User: The target is a YopX family protein from Enterococcus, possibly a single domain of it.

Target sequence: MIPRFRAWDKKTETIQEIESISFKEKKLVIDQKSVTWFNSDYIRNFGEVELMQSTGLKDKNGVGIFDGDVVLVNVSNGFDHLVNEKTVVQESEFHSGLICKSLASGMEYRVFKHKKMDYEYEVIGNIYENPDLLDSDLVEVD

Starting nanobody, numbered sequentially along the chain: DVQLQESGGGLVQAGGSLRLSCAASGSILSLHAIGWWRQAPGKEREFVARILSTGEIKLADSVKGRFTISIDSAENTLALQMNRLKPEDTAVYYCFAVRRALYWGQGTQVTVSS

Predicted complex (target, then binder):
């Protein structure tokens, strides 16, 4: 499986799709249009962005789930009971891989490849574009 | 990876003041956001204050006018100045930071006696 990324671009303060990425050179090219190499506004060093790796999964609305997303988790099974639990997708402290970390409890919840254990996910924003999501454990209801 | 270490907690009488500090393992100015949450006994964590990389500050309504958040770039620390403390402010105070993820410190205890 080829890892997929998007980037928070610190220069433009926007989320950008990536055309190409070089881990050896620690550079990337933003996917906006045909860009020429190094002297383009579309070339970034890794220090100029925050990479957001895909989990490979989509939420209940077909939205891709990425590292740094703010995700509501719903589950009711024999082990967990969560109702619109606000979490941040990030690397686990205890194992390899991305998890949903609860803002209110600090608990880690796995991002299941299949809808095992009745887990449901809804992306509501991310830590870069939606900093106000981090200012409360409450879910904003429209 | 961002490592955070809180300090400055302790016991204080109601109406008193404390200053919390949070040291970060990298440049604080490189962070997207840095701030404080707290957790009272038997309760979930609640937001206290944060500063964005843009300089924008937000405080929870319950602490506005009493708490001040600031960055000391020379010392590479975040500070929370807590004035006119109330028993309801008793909690473990956690520093948090945002870069590639949401990072937490280990917490520092603040106890406000009546």
């Amino acid at each position: 499986m080829i890892p997929r990324f998007r980037a928070w671009d610190k220069k433009t303060e926007t989320i950008q799709e990536i055309e190409s990425i070089s881990f050896k050179e620690k550079k990337l090219v933003i996917d906006q249009k045909s860009v020429t190499w190094f002297n383009s506004d579309y070339i970034r060093n890794f220090g100029e962005v925050e990479l957001m790796q895909s989990t490979g999964l989509k939420d209940k609305n077909g939205v891709g789930i990425f590292d740094g997303d703010v995700v509501l988790v719903n589950v009711s099974n024999g082990f967990d009971h969560l109702v619109n639990e606000k979490t941040v997708v990030q690397e686990s402290e205890f194992h390899s891989g991305l998890i949903c970390k609860s803002l209110a409890s600090g608990m880690e919840y796995r991002v299941f490849k299949h809808k095992k254990m009745d887990y449901e996910y809804e992306v509501i924003g991310n830590i870069y574009e939606n900093p106000d999501l981090l200012d409360s454990d409450l879910v904003e209801v429209d | 990876d961002v490592q955070l270490q809180e300090s400055g907690g302790g016991l204080v009488q109601a109406g008193g003041s404390l200053r919390l500090s949070c040291a970060a393992s990298g440049s604080i100015l490189s962070l997207h956001a840095i701030g404080w949450w707290r957790q009272a006994p038997g309760k979930e964590r609640e937001f206290v204050a944060r500063i964005l990389s843009t300089g924008e500050i937000k405080l929870a309504d319950s602490v506005k006018g009493r708490f001040t958040i600031s960055i000391d770039s020379a010392e590479n620390t975040l500070a929370l100045q807590m004035n006119r403390l109330k028993p309801e402010d008793t909690a473990v105070y956690y520093c948090f930071a945002v870069r590639r993820a949401l990072y937490w410190g280990q917490g520092t205890q603040v106890t406000v006696s009546s």

Model: All structures and binding effects discussed here are computed predictions and should not be taken as experimental measurements.

User: The binder's Leu102, in CDR3, rests against the target's Val88 and Leu103, and its backbone hydrogen-bonds to Gln90. What does methionine do in its place?

Model: The modelled interface improves, making this the best design so far. Met102 keeps the hydrogen bond and the contact with the target's Leu103, though not with Val88. A flexible, unbranched side chain may settle more easily on this nonpolar patch.

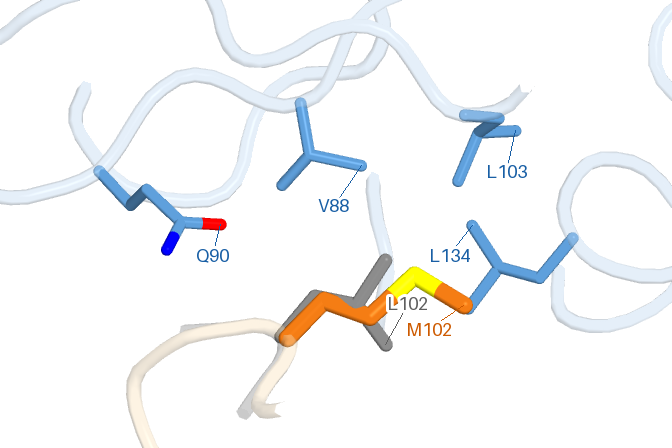
Methionine in place of Leu102 near the target's Val88, Gln90, Leu103 and Leu134, with the old side chain gray, the new one orange and target residues blue. In every panel, a dashed line is a polar contact in that particular model; the description keeps to bonds found in a majority of the models.

User: What about serine in place of Thr54 together with arginine in place of Lys58, both in CDR2? Thr54 has no consistent contact, while Lys58 forms salt bridges with the target's Asp132 and Asp135 and lies against the latter.

Model: The pair is predicted to boost binding, and both mutations are carried forward. Ser54 also stays clear of the target, while Arg58 keeps the packing and salt bridge with Asp135 alone. Arginine's broad charged group may suit that carboxylate, but neither mutation can be credited separately.

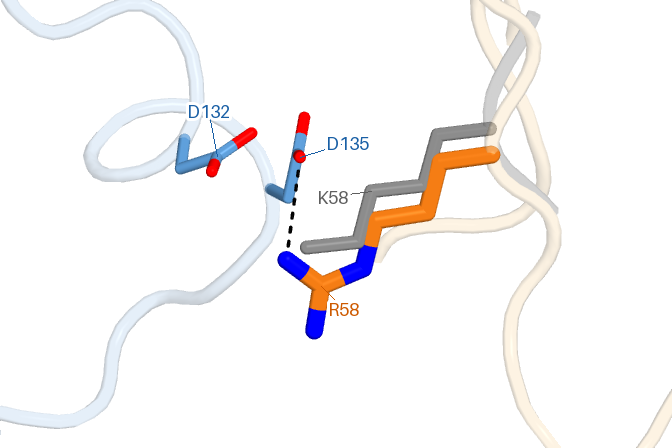
Arginine in place of Lys58, with the target's Asp132 and Asp135.

User: And tyrosine in place of that Arg58, the partner of the target's Asp135?

Model: This variant is a poorer predicted binder, so arginine stays. Tyr58 still lies against Asp135 but cannot form a salt bridge, which suggests that charge matters here beyond simple contact.

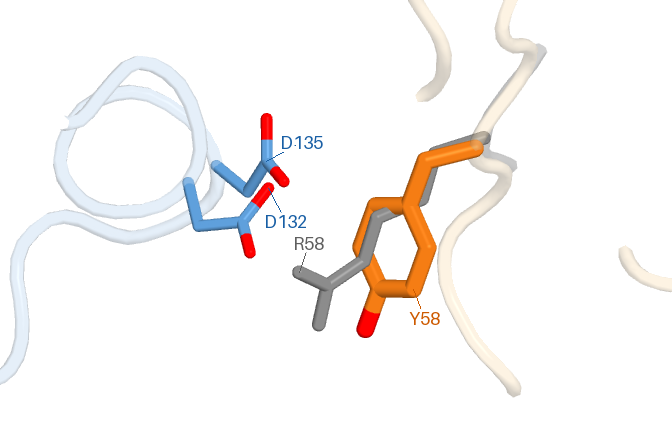
Tyrosine in place of Arg58, with the target's Asp132 and Asp135.

User: Suppose tyrosine in place of Arg58 comes with alanine in place of Arg50. In CDR2, both arginines pair with the target's Asp135, and Arg50 also with Asp132.

Model: The modelled interface deteriorates sharply, and the binder has no reliable placement. The drop exceeds that from Tyr58 alone, pointing to an added cost of losing Arg50. The acidic patch is probably left without countercharges.

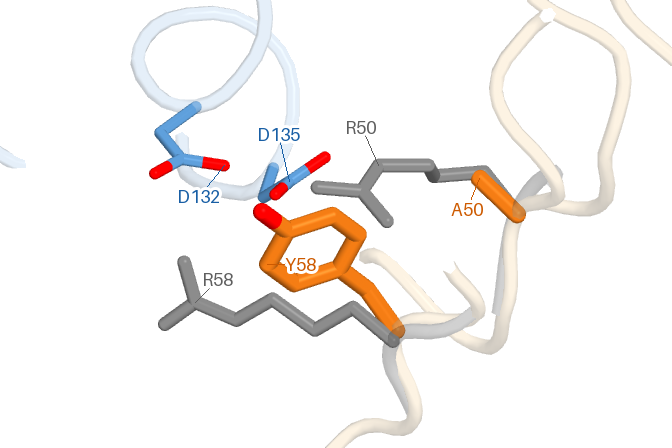
Alanine in place of Arg50 and tyrosine in place of Arg58, overlaid on the earlier design's pose, with the target's Asp132 and Asp135.

User: Ala101 in CDR3 touches the target's Gln90. How does asparagine fare in its place?

Model: It is computed to be strongly unfavorable, and alanine is retained. The binding arrangement becomes too uncertain to read contacts from. Asparagine may disturb the local backbone, whose next residue hydrogen-bonds to the target's Gln90.

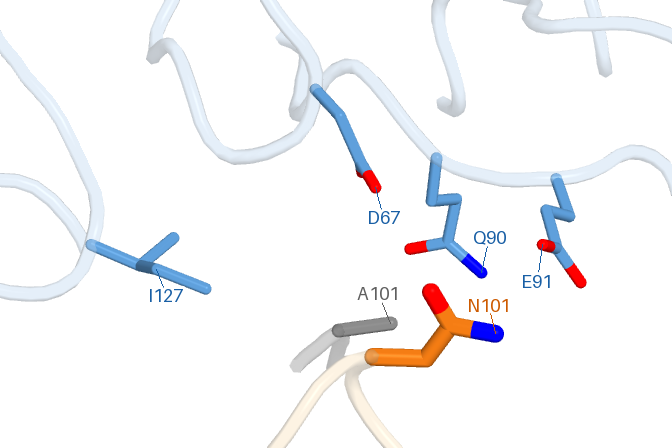
Asparagine in place of Ala101, with the target's Asp67, Gln90, Glu91 and Ile127.

User: The binder's Leu52, in CDR2, sits against the target's Pro131. What happens with phenylalanine in its place?

Model: The variant is expected to be a much weaker binder, with no dependable docking position. Both side chains are hydrophobic, so shape is the likely issue: a rigid ring may not fit where leucine does.

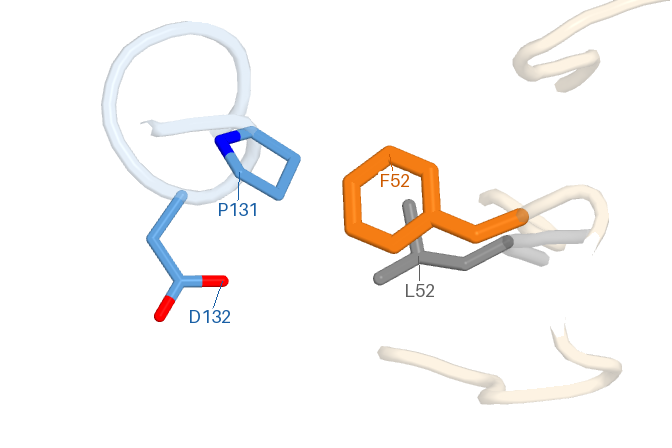
Phenylalanine in place of Leu52, with the target's Pro131 and Asp132.

User: Then how about asparagine in place of Leu52, facing that same proline?

Model: That is predicted to diminish binding greatly, so leucine remains. Asn52 makes no lasting contact, and the binder's His32 loses its hydrogen bonds to the backbone of the target's Ile127 and Tyr128. The binder's Val98 gains contact with Leu134, and its Glu56 no longer sits by the like-charged Asp132, but these do not compensate. A nonpolar contact with the proline seems to steady neighboring interactions.

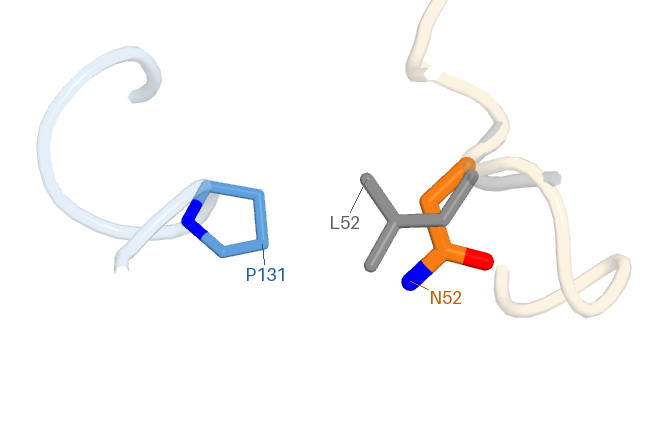
Asparagine in place of Leu52, with the target's Pro131.

User: In the best design so far, Arg100 of CDR3 lies along the target's Glu50. What does glycine do in its place?

Model: It gives a far poorer predicted binder whose placement is uncertain. Glycine removes a positive side chain beside an acidic residue and makes the loop more flexible, and either could be responsible.

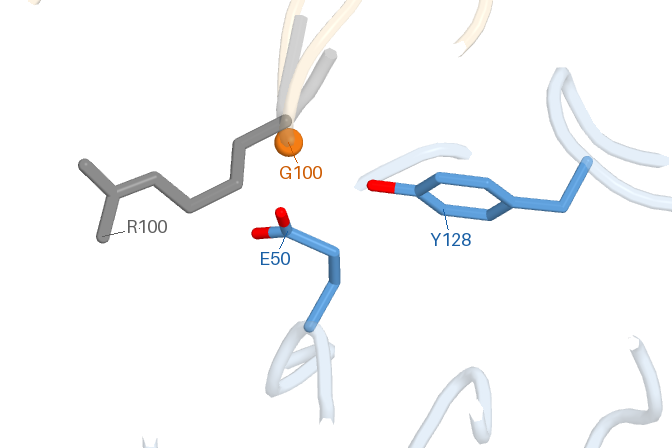
Glycine in place of Arg100, with the target's Glu50 and Tyr128.

User: Val98, also in CDR3, contacts the target's Ile127. What about isoleucine in its place?

Model: The modelled interface deteriorates badly, and no trustworthy pose emerges. Isoleucine adds just one carbon, so the space here may be tight, though there are no contacts to confirm that. Valine stays.

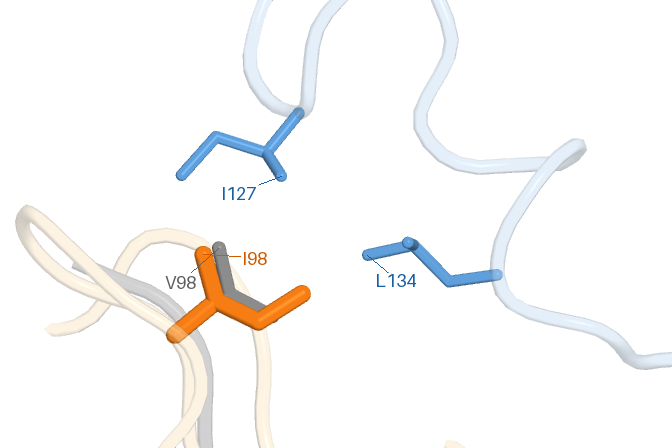
Isoleucine in place of Val98, with the target's Ile127 and Leu134.

User: The backbone of the binder's Arg99 hydrogen-bonds to the target's Tyr128. What comes of serine in place of this CDR3 residue?

Model: The mutation is computed to be highly unfavorable and is dropped. Ser99 only grazes the target's Ile127 and Tyr128, without the hydrogen bond. Serine has the same backbone groups, so the effect is presumably indirect, and the contacts do not explain its size.

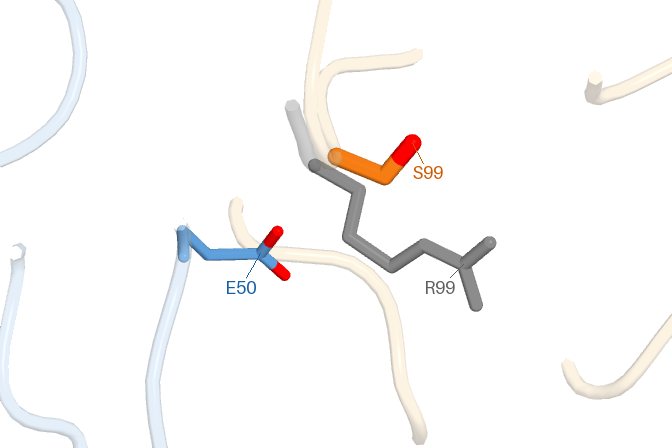
Serine in place of Arg99, with the target's Glu50.

User: The binder's Met102 now touches the target's Leu103 and Leu134 and has its backbone bond to Gln90. How does glutamine do in its place?

Model: A much weaker binder is expected, with no well-defined position on the target, so methionine is kept. Glutamine is similar in length but ends in a polar amide, which is probably costly to bury against leucines.

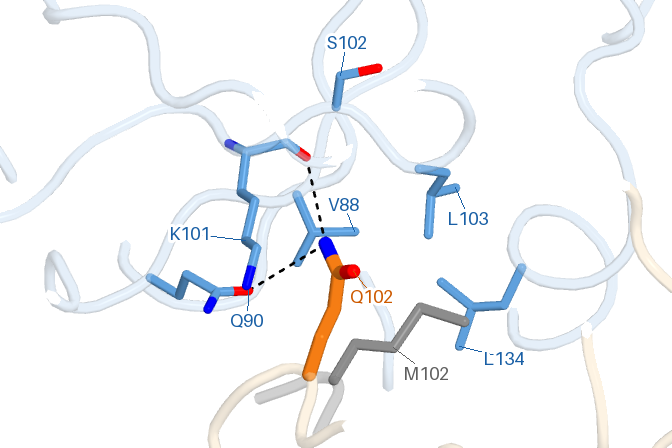
Glutamine in place of Met102, with the target's Val88, Gln90, Lys101, Ser102, Leu103 and Leu134.

User: Ala33 in CDR1 has no regular contact with the target. What happens with isoleucine in its place?

Model: The modelled interface improves greatly, and this becomes the best design so far. Ile33 reaches the target's Pro131 and Leu134, apparently filling nonpolar space that alanine leaves empty. The binder's Met102 trades Leu134 for Val88, its Phe96 meets Leu103, and its Arg45 gains a hydrogen bond to the backbone of Ala104.

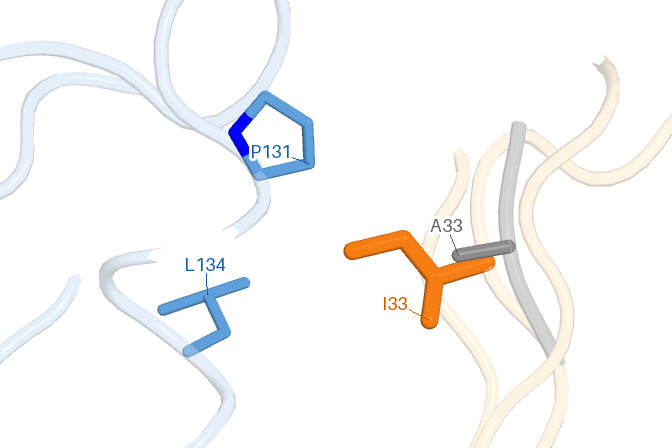
Isoleucine in place of Ala33, with the target's Pro131 and Leu134.

User: On that design, what about tyrosine in place of Ala101, which touches the target's Gln90?

Model: It is a poorer predicted binder, and alanine stays. Tyr101 spreads over the target's Asp67, Gln90 and Glu91, while the binder's Trp37 gains contact with Asp137. However, the binder's Arg100 gives up its packing and salt bridge with Glu50 for a hydrogen bond to the backbone of Leu51. The extra surface probably does not repay that lost pairing.

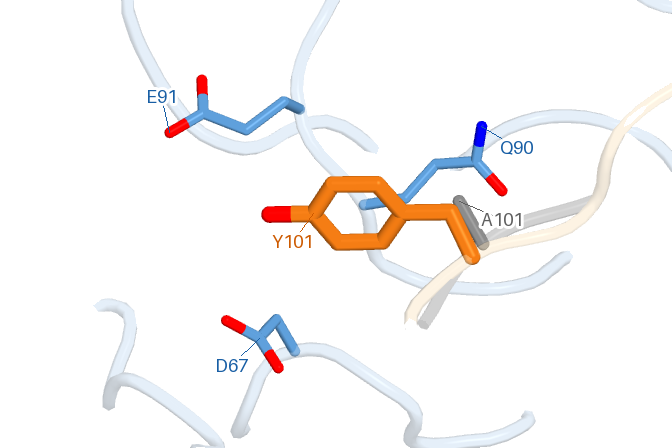
Tyrosine in place of Ala101, with the target's Asp67, Gln90 and Glu91.

User: The binder's Arg50 forms salt bridges with the target's Asp132 and Asp135. What does lysine do in its place?

Model: It is predicted to diminish binding severely. Lys50 keeps the bridge to Asp135 and hydrogen-bonds to the backbone of the target's Pro131, but misses Asp132. The binder's Ile33 also loses Leu134, and its Arg45 loses the bond to Ala104. Charge alone seems insufficient, perhaps because arginine's forked tip is needed to span both aspartates.

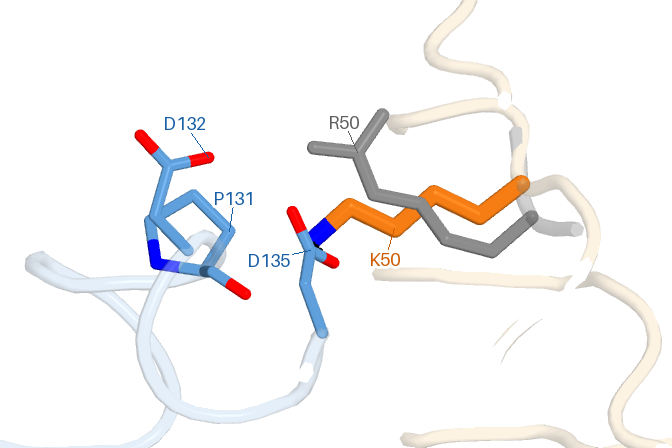
Lysine in place of Arg50, with the target's Pro131, Asp132 and Asp135.

User: And tyrosine in place of Arg50, opposite the same aspartates?

Model: This is computed to be very unfavorable, leaving no credible bound arrangement. A neutral ring cannot form salt bridges, which likely accounts for the loss. Arginine is retained.

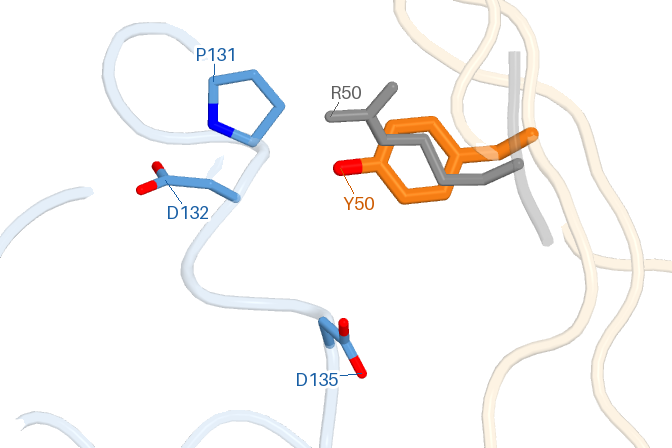
Tyrosine in place of Arg50, with the target's Pro131, Asp132 and Asp135.

User: What about histidine in place of Arg99, whose backbone bonds to the target's Tyr128?

Model: Predicted binding is essentially unchanged, and the best design so far keeps arginine. His99 merely brushes the target's Glu50, Ile127 and Tyr128, without that bond, and the binder's Arg45 loses its bond to Ala104. The Tyr128 bond thus looks dispensable here. Histidine's bulk might support the loop better than serine's, although serine was assessed before Ile33 was present.

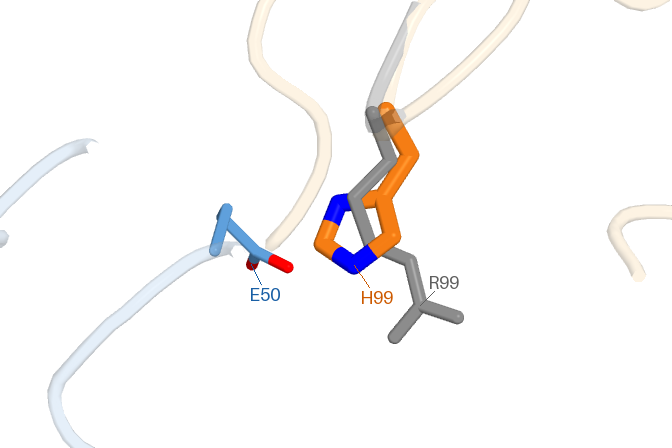
Histidine in place of Arg99, with the target's Glu50.

User: Consider alanine in place of Leu52 along with tyrosine in place of Arg100. The leucine contacts the target's Pro131, and the arginine lies against Glu50 in a salt bridge.

Model: The variant is expected to be a far weaker binder, and neither mutation is kept. Ala52 falls short of the target, while Tyr100 touches Glu50 with a hydrogen bond instead of a salt bridge. The binder's Arg45 now only rests against Ala104. Both the lost nonpolar contact and the lost charge may contribute, and their shares cannot be separated.

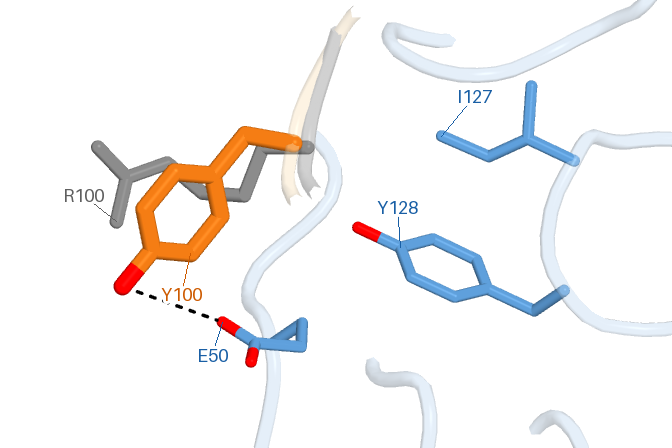
Tyrosine in place of Arg100, with the target's Glu50, Ile127 and Tyr128.

User: Phe96, at the base of CDR3, contacts the target's Leu103. How does lysine fare in its place?

Model: The modelled interface deteriorates, so phenylalanine stays. Lys96 hardly reaches the target's Leu103 and Leu134. The binder's Ile33 loses Leu134 and its Trp37 loses Leu103 and Ser136, although its Arg45 gains a salt bridge with Asp137. A charge here probably loosens the hydrophobic cluster.

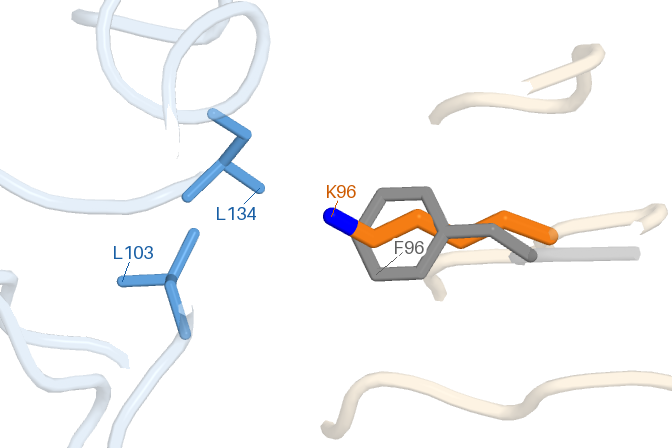
Lysine in place of Phe96, with the target's Leu103 and Leu134.

User: Which design is best overall?

Model: The one with isoleucine in place of Ala33, serine in place of Thr54, arginine in place of Lys58 and methionine in place of Leu102. It is a far better predicted binder than the starting nanobody, and its interface is modelled with confidence.

Its sequence: DVQLQESGGGLVQAGGSLRLSCAASGSILSLHIIGWWRQAPGKEREFVARILSSGEIRLADSVKGRFTISIDSAENTLALQMNRLKPEDTAVYYCFAVRRAMYWGQGTQVTVSS

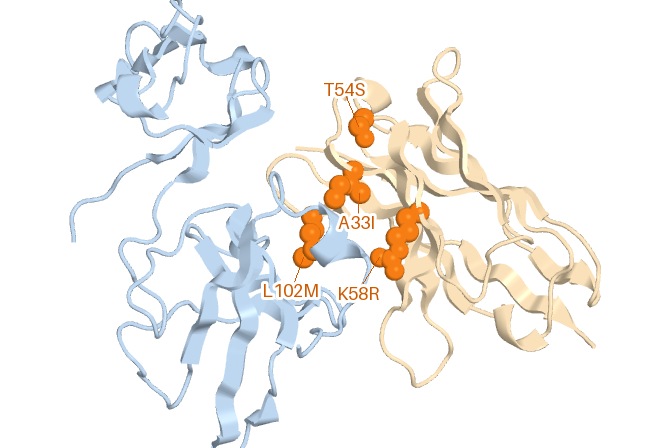
The whole final complex, with the target pale blue, the binder pale orange and side chains that differ from the start as orange spheres.

User: What does this target want from a binder?

Model: The predictions favor well-fitted nonpolar side chains beside precisely placed positive charges. The binder's Ile33 and Leu52 cover the target's Pro131, with Ile33 also reaching Leu134. Its Phe96, Met102 and framework Trp37 gather around Leu103, and its Val98 meets Ile127.

Arginine is favored at binder positions 50 and 58, facing the target's Asp132 and Asp135, and at 100, facing Glu50. The binder's His32 and Arg45 add hydrogen bonds to the target's backbone. Position 101 does best with alanine, while 99 accepts arginine or histidine.

The predictions argue against polar or charged residues at binder positions 52, 96 and 102, extra bulk at 52, 98 and 101, serine at 99, and neutral replacements for the arginines at 50, 58 and 100. Even conservative swaps, such as lysine at 50 or isoleucine at 98, carry a large predicted cost.